# Side-chain changes in a nanobody against a maleylpyruvate isomerase domain protein

The target was the mycothiol-dependent maleylpyruvate isomerase metal-binding domain-containing protein from the Terrabacteria group.

Target sequence: MKLDDLLREEDSGWTEFHRLLDPLSPTEAETPGYFPEGWSVKDLIGHLGSWLAEAGIALERIAAGTYRAGELDIDAKNDEFLEALRPLTLRETHAQAEAARAHTLRTLRSLPEVSEDAAWWIEKAGPAHYATHLPRLREWVEELRSGAFPAGDHV

Starting nanobody, numbered sequentially along the chain: QVQLVESGGALVQPGGSLRLSCAASGFTVSSASSRWYRQAPGKEREWVAGISRSNGKTSYEDSVKGRFTISRDDARNTVYLQMNSLKPEDTAVYYCAAVLPIEDGPFDSERYWGQGTQVTVSS

Computed backbone of the complex, before any changes:
């Protein structure tokens, strides 16, 4: 896949992800229940951002000629990410995700060519990853906004 | 549908042994990372032991190292926790958890929990 196609696909998915977030209050974004483990939308943002950061690291190694595929313990990484994100605020979590995304896309643009490994990382950490979560995120946003909320909705 | 059912919890004397079982259905235990957690009254749930799907390596919380052994029986689709040299502080509800990969989502996993089995070590 060419660089421009990857960038357009990534931008489209990131934009749709944020379109779903826009109507949520900070309280709603921090409400547990996205997954049965008690994830919130904040946790999802941090999860996506952490894998975008990992993609950035992989791209730097590809550029340096030191990249080696297939050595991540995904379950351990996800546990580490959630633990590291726990003390952060929603704003800090979102800022870290945006920074990771910006750095990773900047690194992608700096490569002399987009190798198969580089394309895989961007696709899997970016647009495919967003697409994996979009159906559940749509359901969860609807659940949060379904009118089960108390008097706070009566300004 | 994924289910985990723990069994084997009992009342035992200090120094005794128990083997907990976690029978899995809806998936193959060799395709998941398996973990044991415990929750004592009035305390947060804590991780106890794990076995990795990627290479079968086991890991343990420091207070149970050398006393507890996690194992997996692929033919019976069951995960075990062998608990030896039991102490009153091991008293808790023990939970089995399975961490499954998501197809087409290489960076995501789902975690499933059993309902728990009570272990009581009376002094």
């Amino acid at each position: 896949m060419k660089l421009d196609d990857l960038l357009r696909e990534e931008d489209s998915g990131w934009t749709e992800f944020h379109r779903l977030l826009d109507p949520l209050s900070p309280t709603e974004a921090e409400t547990p229940g996205y997954f049965p483990e008690g994830w919130s939308v904040k946790d999802l943002i941090g999860h996506l951002g952490s894998w975008l950061a990992e993609a950035g690291i992989a791209l730097e190694r590809i550029a340096a000629g030191t990249y080696r595929a297939g050595e991540l313990d995904i379950d351990a990484k996800n546990d580490e990410f959630l633990e590291a994100l726990r003390p952060l605020t929603l704003r800090e979590t979102h800022a870290q995700a945006e920074a990771a995304r910006a750095h990773t896309l900047r690194t992608l643009r700096s490569l002399p060519e987009v190798s198969e490994d580089a394309a895989w990382w961007i696709e899997k950490a970016g647009p495919a990853h967003y697409a994996t979560h979009l159906p559940r995120l749509r359901e969860w946003v609807e659940e949060l906004r379904s009118g089960a909320f108390p008097a706070g909705d009566h300004v | 549908q994924v289910q985990l059912v723990e069994s084997g919890g009992a009342l035992v004397q200090p120094g005794g042994s128990l083997r907990l079982s976690c029978a899995a259905s809806g998936f193959t235990v060799s395709s998941a990372s398996s973990r044991w957690y415990r929750q004592a009254p009035g305390k947060e749930r804590e991780w106890v032991a794990g076995i990795s799907r990627s290479n079968g390596k086991t890991s343990y919380e420091d207070s149970v190292k050398g006393r507890f052994t996690i194992s997996r029986d692929d033919a019976r689709n069951t995960v075990y926790l062998q608990m030896n040299s039991l102490k009153p502080e091991d008293t808790a509800v023990y939970y089995c958890a399975a961490v499954l990969p998501i197809e087409d989502g290489p960076f995501d996993s789902e975690r499933y929990w059993g309902q728990g089995t009570q272990v009581t070590v009376s002094s």

Every statement about binding rests on a prediction, and structures and outcomes alike were computed rather than measured.

## D108G

The change D108G, in CDR3, was predicted to bind worse than the starting design, which remained the incumbent. Binder D108 had hydrogen-bonded to three helical histidines of the target, H47, H129 and H133, and also rested against H133. Glycine has no side chain to accept these bonds, which may explain why the variant could not be placed reliably on the target.

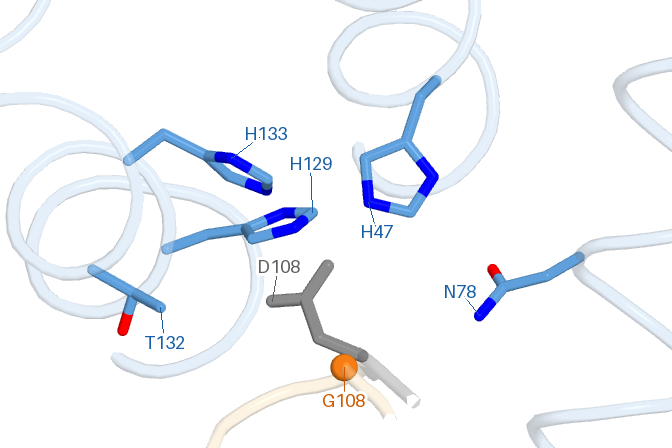
D108G beside target H47, H129 and H133, with the old side chain in gray, the new residue in orange and target residues in blue. The close-ups each come from a single predicted structure, whose polar contacts are dashed; only those that persist from model to model count as bonds in the text.

## F107I

A design carrying F107I was also predicted to bind worse. In the incumbent, this CDR3 phenylalanine lay among target W51, W120, W121, K124, A125 and H129, while a backbone hydrogen bond linked it to N78. The variant had no dependable pose. Isoleucine is hydrophobic too, but its short, branched shape probably suited this largely aromatic pocket less well than a flat ring.

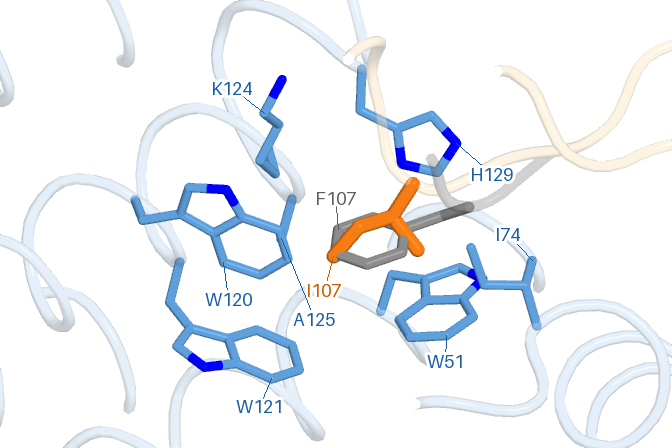
F107I among target W51, W120, W121, K124 and H129.

## F107M/S109Y

Together, F107M/S109Y made predicted binding worse. Both changes disturbed CDR3 contacts: F107 had occupied the tryptophan-lined pocket, and S109 had hydrogen-bonded to target D75. Methionine offers a flexible chain in place of a rigid ring, and tyrosine holds its hydroxyl much farther from the backbone than serine does. No trustworthy complex emerged, and either change could have been responsible.

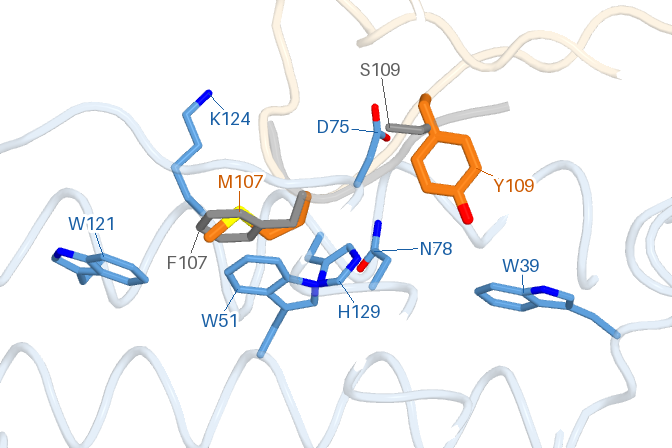
F107M/S109Y with target W39, W51, D75, N78 and W121.

## R53F

With R53F in CDR2, the nanobody was predicted to bind worse than the incumbent. Binder R53 had formed a salt bridge with target D75, an acidic residue on a helix. Phenylalanine cannot pair with a carboxylate in this way, so the missing charge was a likely cause, although the variant's placement was too uncertain to show new contacts.

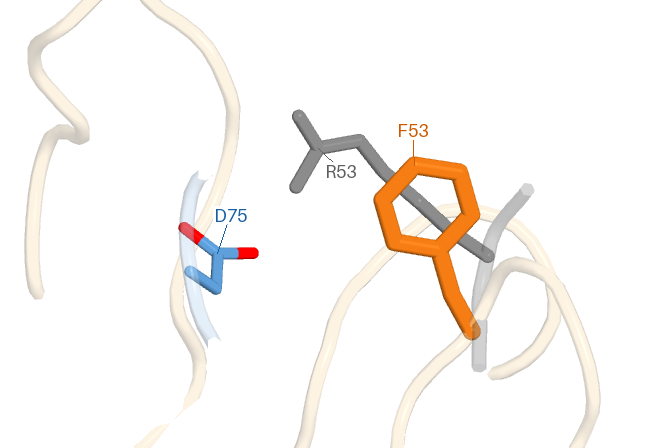
R53F next to target D75.

## F107W

Enlarging the CDR3 ring through F107W gave a design predicted to bind worse. Tryptophan preserved aromatic character, yet yielded no reliable pose. The space that phenylalanine had filled between target W51, W121, A125 and H129 may have been too narrow, or unsuitably shaped, for a fused double ring.

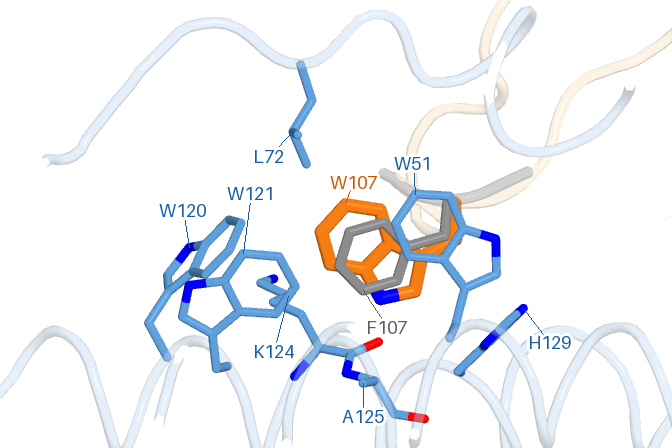
F107W amid target W51, L72, W120, W121 and H129.

## F107V

The F107V design was likewise predicted to bind worse, leaving the starting sequence as the incumbent. Its position on the target was unresolved. Valine is smaller than isoleucine and probably could not reach across the pocket from target W51 to H129 as phenylalanine had. Greasiness alone appeared insufficient at this position.

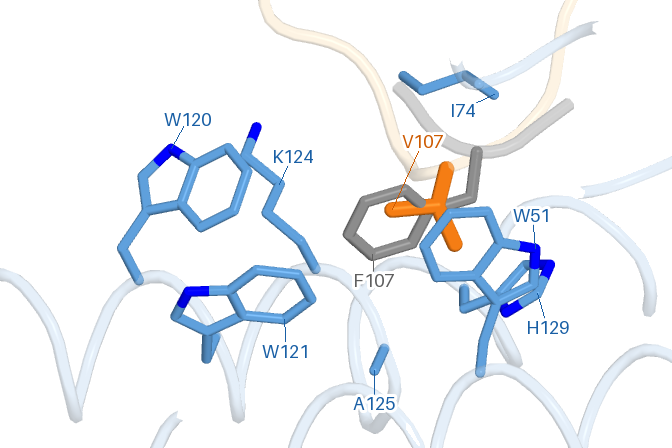
F107V with target W51, I74, W121, A125 and H129.

## G105S

The G105S design was predicted to bind far better and became the incumbent. In CDR3, glycine had only grazed target T132, whereas serine lay against this helical threonine and hydrogen-bonded to it. Elsewhere, binder S109 lost its hydrogen bond to target D75. A small hydroxyl side chain is a natural partner for threonine, and the new contact may have contributed to the gain. Replacing glycine may also have restrained the loop that presents F107 and D108.

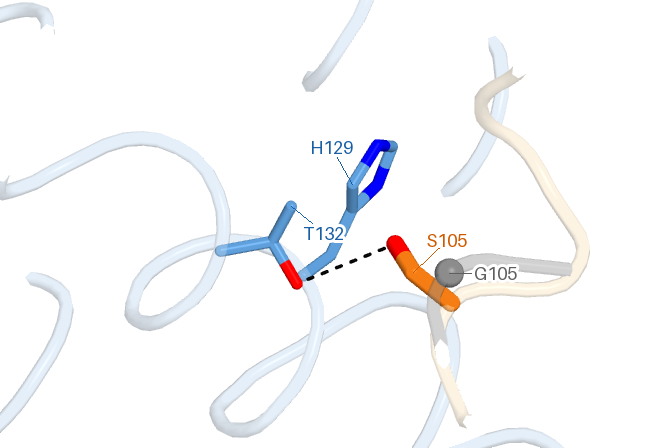
G105S near target H129 and T132.

## V99I/P106L

Adding V99I/P106L produced a design predicted to bind better still, and both CDR3 changes were carried forward with S105. Their partners stayed the same: I99 lay against target D75 as valine had, and L106 took over proline's contacts with W120 and K124. The larger side chains may have fitted these surfaces more closely, with leucine suited to a tryptophan ring and the aliphatic stem of lysine, but neither change was tested alone. The gain came despite the loss of the hydrogen bond from S105 to target T132 and of the contact between F107 and target W120, suggesting that neither was indispensable.

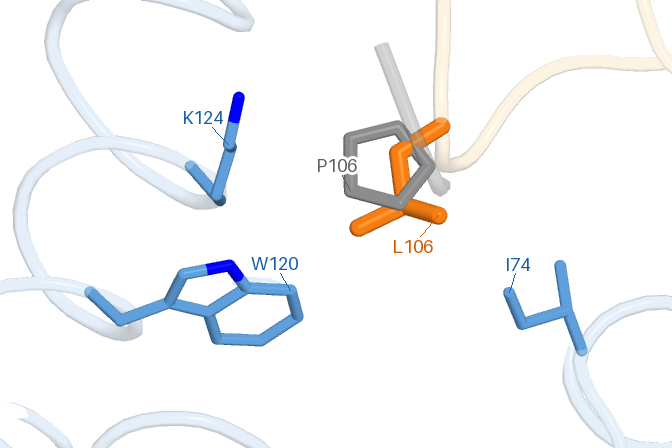
P106L alongside target I74, W120 and K124.

## S33R

Predicted binding was far worse after S33R in CDR1. The incumbent's serine sat against target D75 and hydrogen-bonded to it. Arginine could in principle pair with that aspartate, but the variant found no convincing pose. Its long side chain probably lacked room where the two proteins approached so closely.

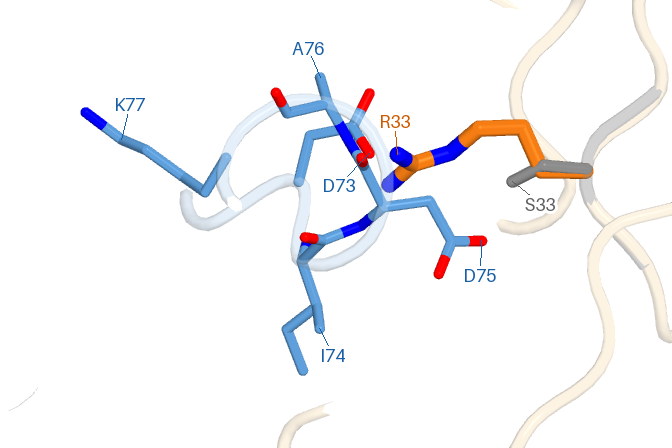
S33R, with the variant laid onto the earlier design's pose, near target D73, I74, D75, A76 and K77.

## F107Y

The F107Y design was predicted to bind far worse than the incumbent. Tyrosine retained the contacts with target W51, I74, K124, A125 and H129 and the backbone hydrogen bond to N78, but no longer packed against W121. Its hydroxyl gained no hydrogen bond in return. Burying an unpartnered polar group, or shifting the ring to accommodate it, could account for so large a penalty from so small an addition.

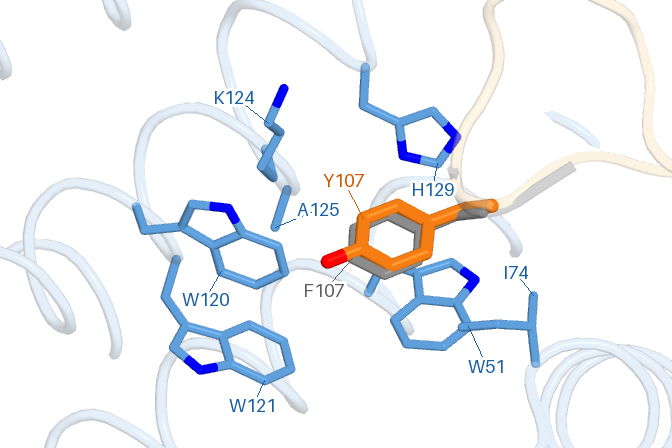
F107Y among target W51, I74, W121, K124, A125 and H129.

## S54I/R111T

The paired change S54I/R111T led to worse predicted binding and was not retained. In CDR2, serine had only skimmed target loop residues L72 and D73, and isoleucine settled against D73. In CDR3, the incumbent's R111 formed a salt bridge with target D79, whereas T111 had a backbone hydrogen bond to E37. Binder R35 also gained a hydrogen bond to the backbone of target D75. Losing the charge pair may have outweighed these additions, although the effects of the two changes could not be separated.

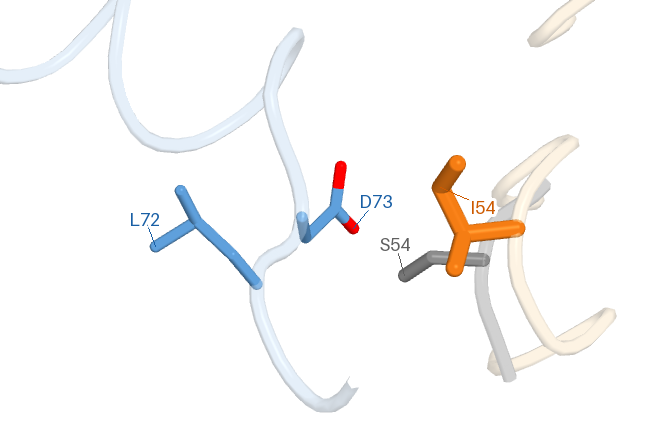
S54I beside target L72 and D73.

## S33Y

With S33Y, the nanobody was predicted to bind far worse, and no reliable complex was obtained. Tyrosine keeps a hydroxyl, but its ring would carry that group well beyond the point where serine met target D75. Taken with S33R, this suggested that binder position 33 had little tolerance for bulk, whether charged or aromatic.

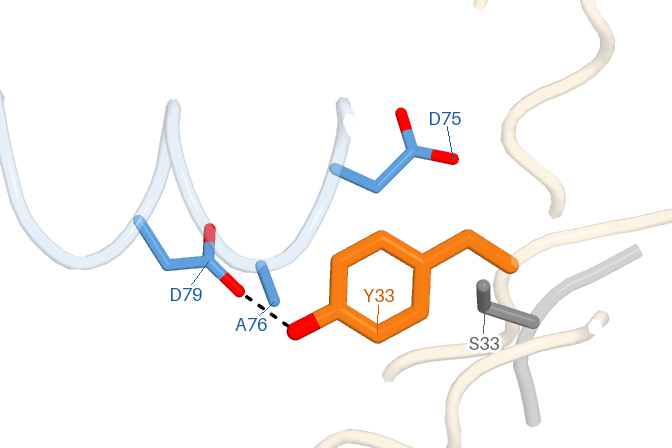
S33Y near target D75, A76 and D79.

## D108N

The D108N change gave a design predicted to bind far worse. Asparagine kept the hydrogen bonds to target H47, H129 and H133, still rested against H133, and added a bond to T132. Binder S54 also gained hydrogen bonds to the backbones of target L72 and I74, and packed against I74. The contacts therefore did not explain the result. Since asparagine closely matches aspartate in size but is neutral, the histidine cluster may have favored the negative charge itself.

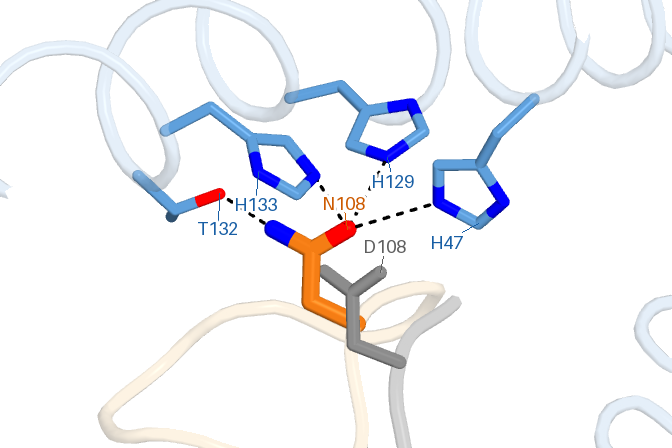
D108N with target H47, H129, T132 and H133.

## S54F

The S54F design was predicted to bind better and replaced the incumbent. Where serine had made only glancing contact with target L72 and D73, phenylalanine lay along L72, D73, I74 and D75, the stretch where a target loop enters a helix. The broad ring probably helped by covering surface that serine had left open, including two hydrophobic residues. Because it came alone, this change could be credited with the gain.

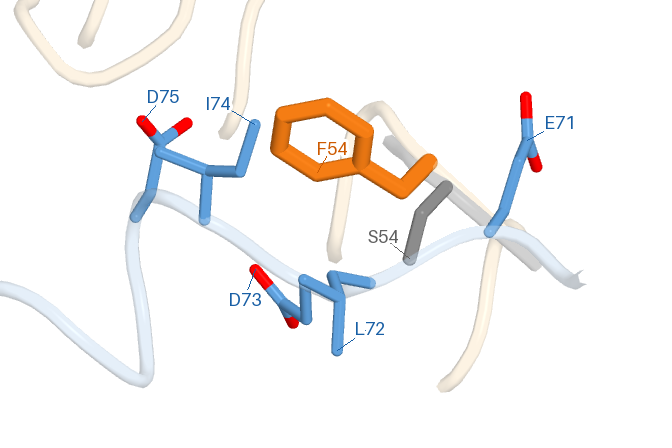
S54F alongside target E71, L72, D73, I74 and D75.

## R35G

Against the new incumbent, R35G in CDR1 was predicted to bind worse. Arginine had formed a salt bridge with target D79, while glycine merely brushed target P36, and the nanobody adopted a different pose. The charge pair may thus have helped to orient the binder as well as to attract it.

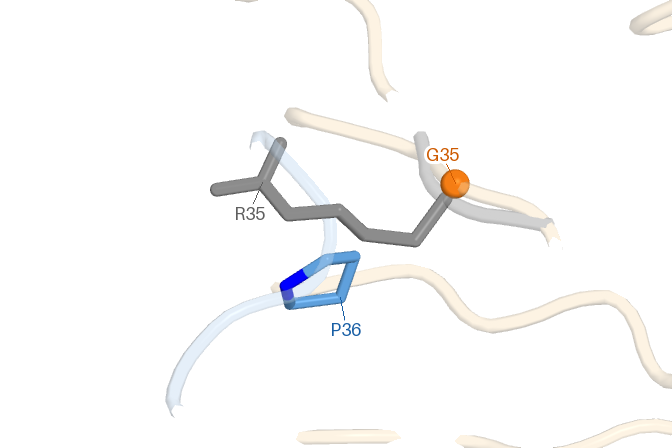
R35G near target P36, with the old binder laid onto the new pose.

## F54G/L106W

Combining F54G/L106W also resulted in worse predicted binding. Glycine gave up the ring's contacts along target L72 to D75 and made no consistent contact of its own. Tryptophan at binder position 106 still met target W120 and K124 but lacked leucine's contact with I74, while F107 regained its contact with W120. Removal of the F54 ring was a plausible cause, given the S54F result, but the tryptophan's own effect remained unknown.

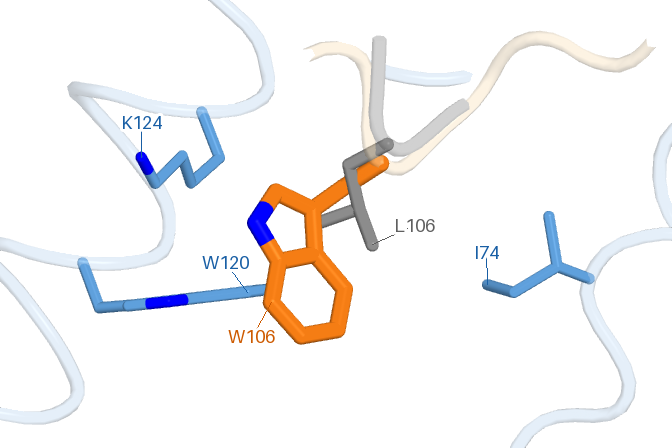
L106W beside target I74, W120 and K124.

## D108Y

A design with D108Y was predicted to bind far worse, and the incumbent stood. Aspartate's bonds to target H47, H129 and H133 disappeared. Tyrosine instead lay against target F35 and W39 and hydrogen-bonded to E37. These contacts apparently could not replace a compact carboxylate among the histidines, a reading consistent with the glycine and asparagine variants.

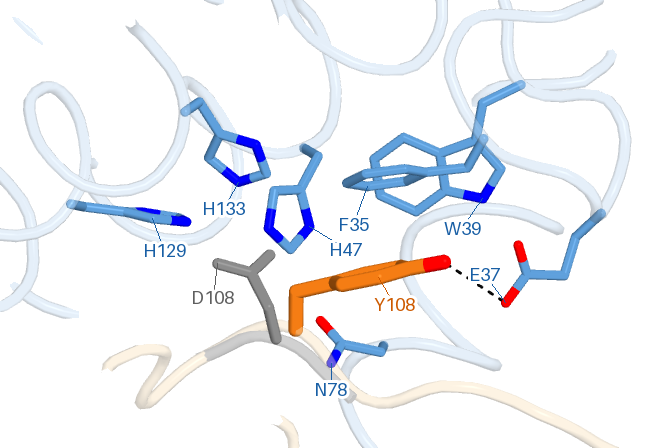
D108Y with target F35, E37, W39, H47, H129 and H133.

## S54F/V99I/G105S/P106L

The best design of the series carried S54F/V99I/G105S/P106L. It was predicted to bind far better than the starting nanobody, and its interface was modelled with confidence.

Final sequence: QVQLVESGGALVQPGGSLRLSCAASGFTVSSASSRWYRQAPGKEREWVAGISRFNGKTSYEDSVKGRFTISRDDARNTVYLQMNSLKPEDTAVYYCAAILPIEDSLFDSERYWGQGTQVTVSS

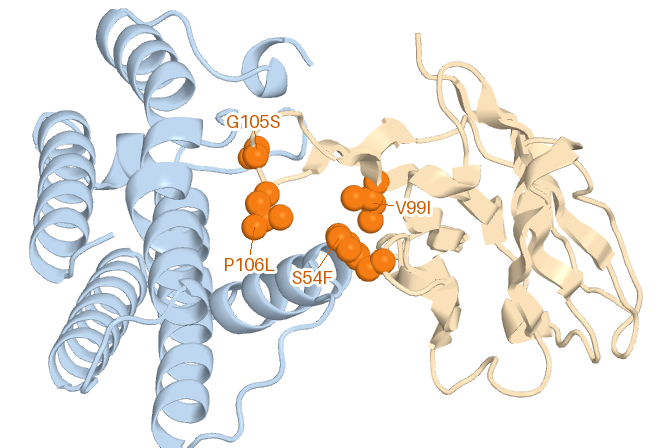
The whole final complex, with the target in pale blue, the binder in pale orange and the side chains that differ from the start as orange spheres.

The predictions favored a binder built around two adjacent CDR3 residues: phenylalanine at 107, in the pocket formed by target W51, I74, W121, K124, A125 and H129, and aspartate at 108, facing target H47, H129 and H133. At the target's acidic patch, they favored a small serine at binder position 33 against D75, with arginines at 53 for D75 and at 35 and 111 for D79, although R111 was changed only in a pair.

Around this core, predicted binding benefited from serine in place of glycine at binder position 105, a phenylalanine at 54 spanning target L72 to D75, and isoleucine at 99 together with leucine at 106. The predictions argued against bulk at binder position 33, removal of the salt-bridging arginines, a neutral residue at 108, and any aliphatic, larger or more polar substitute for the phenylalanine at 107.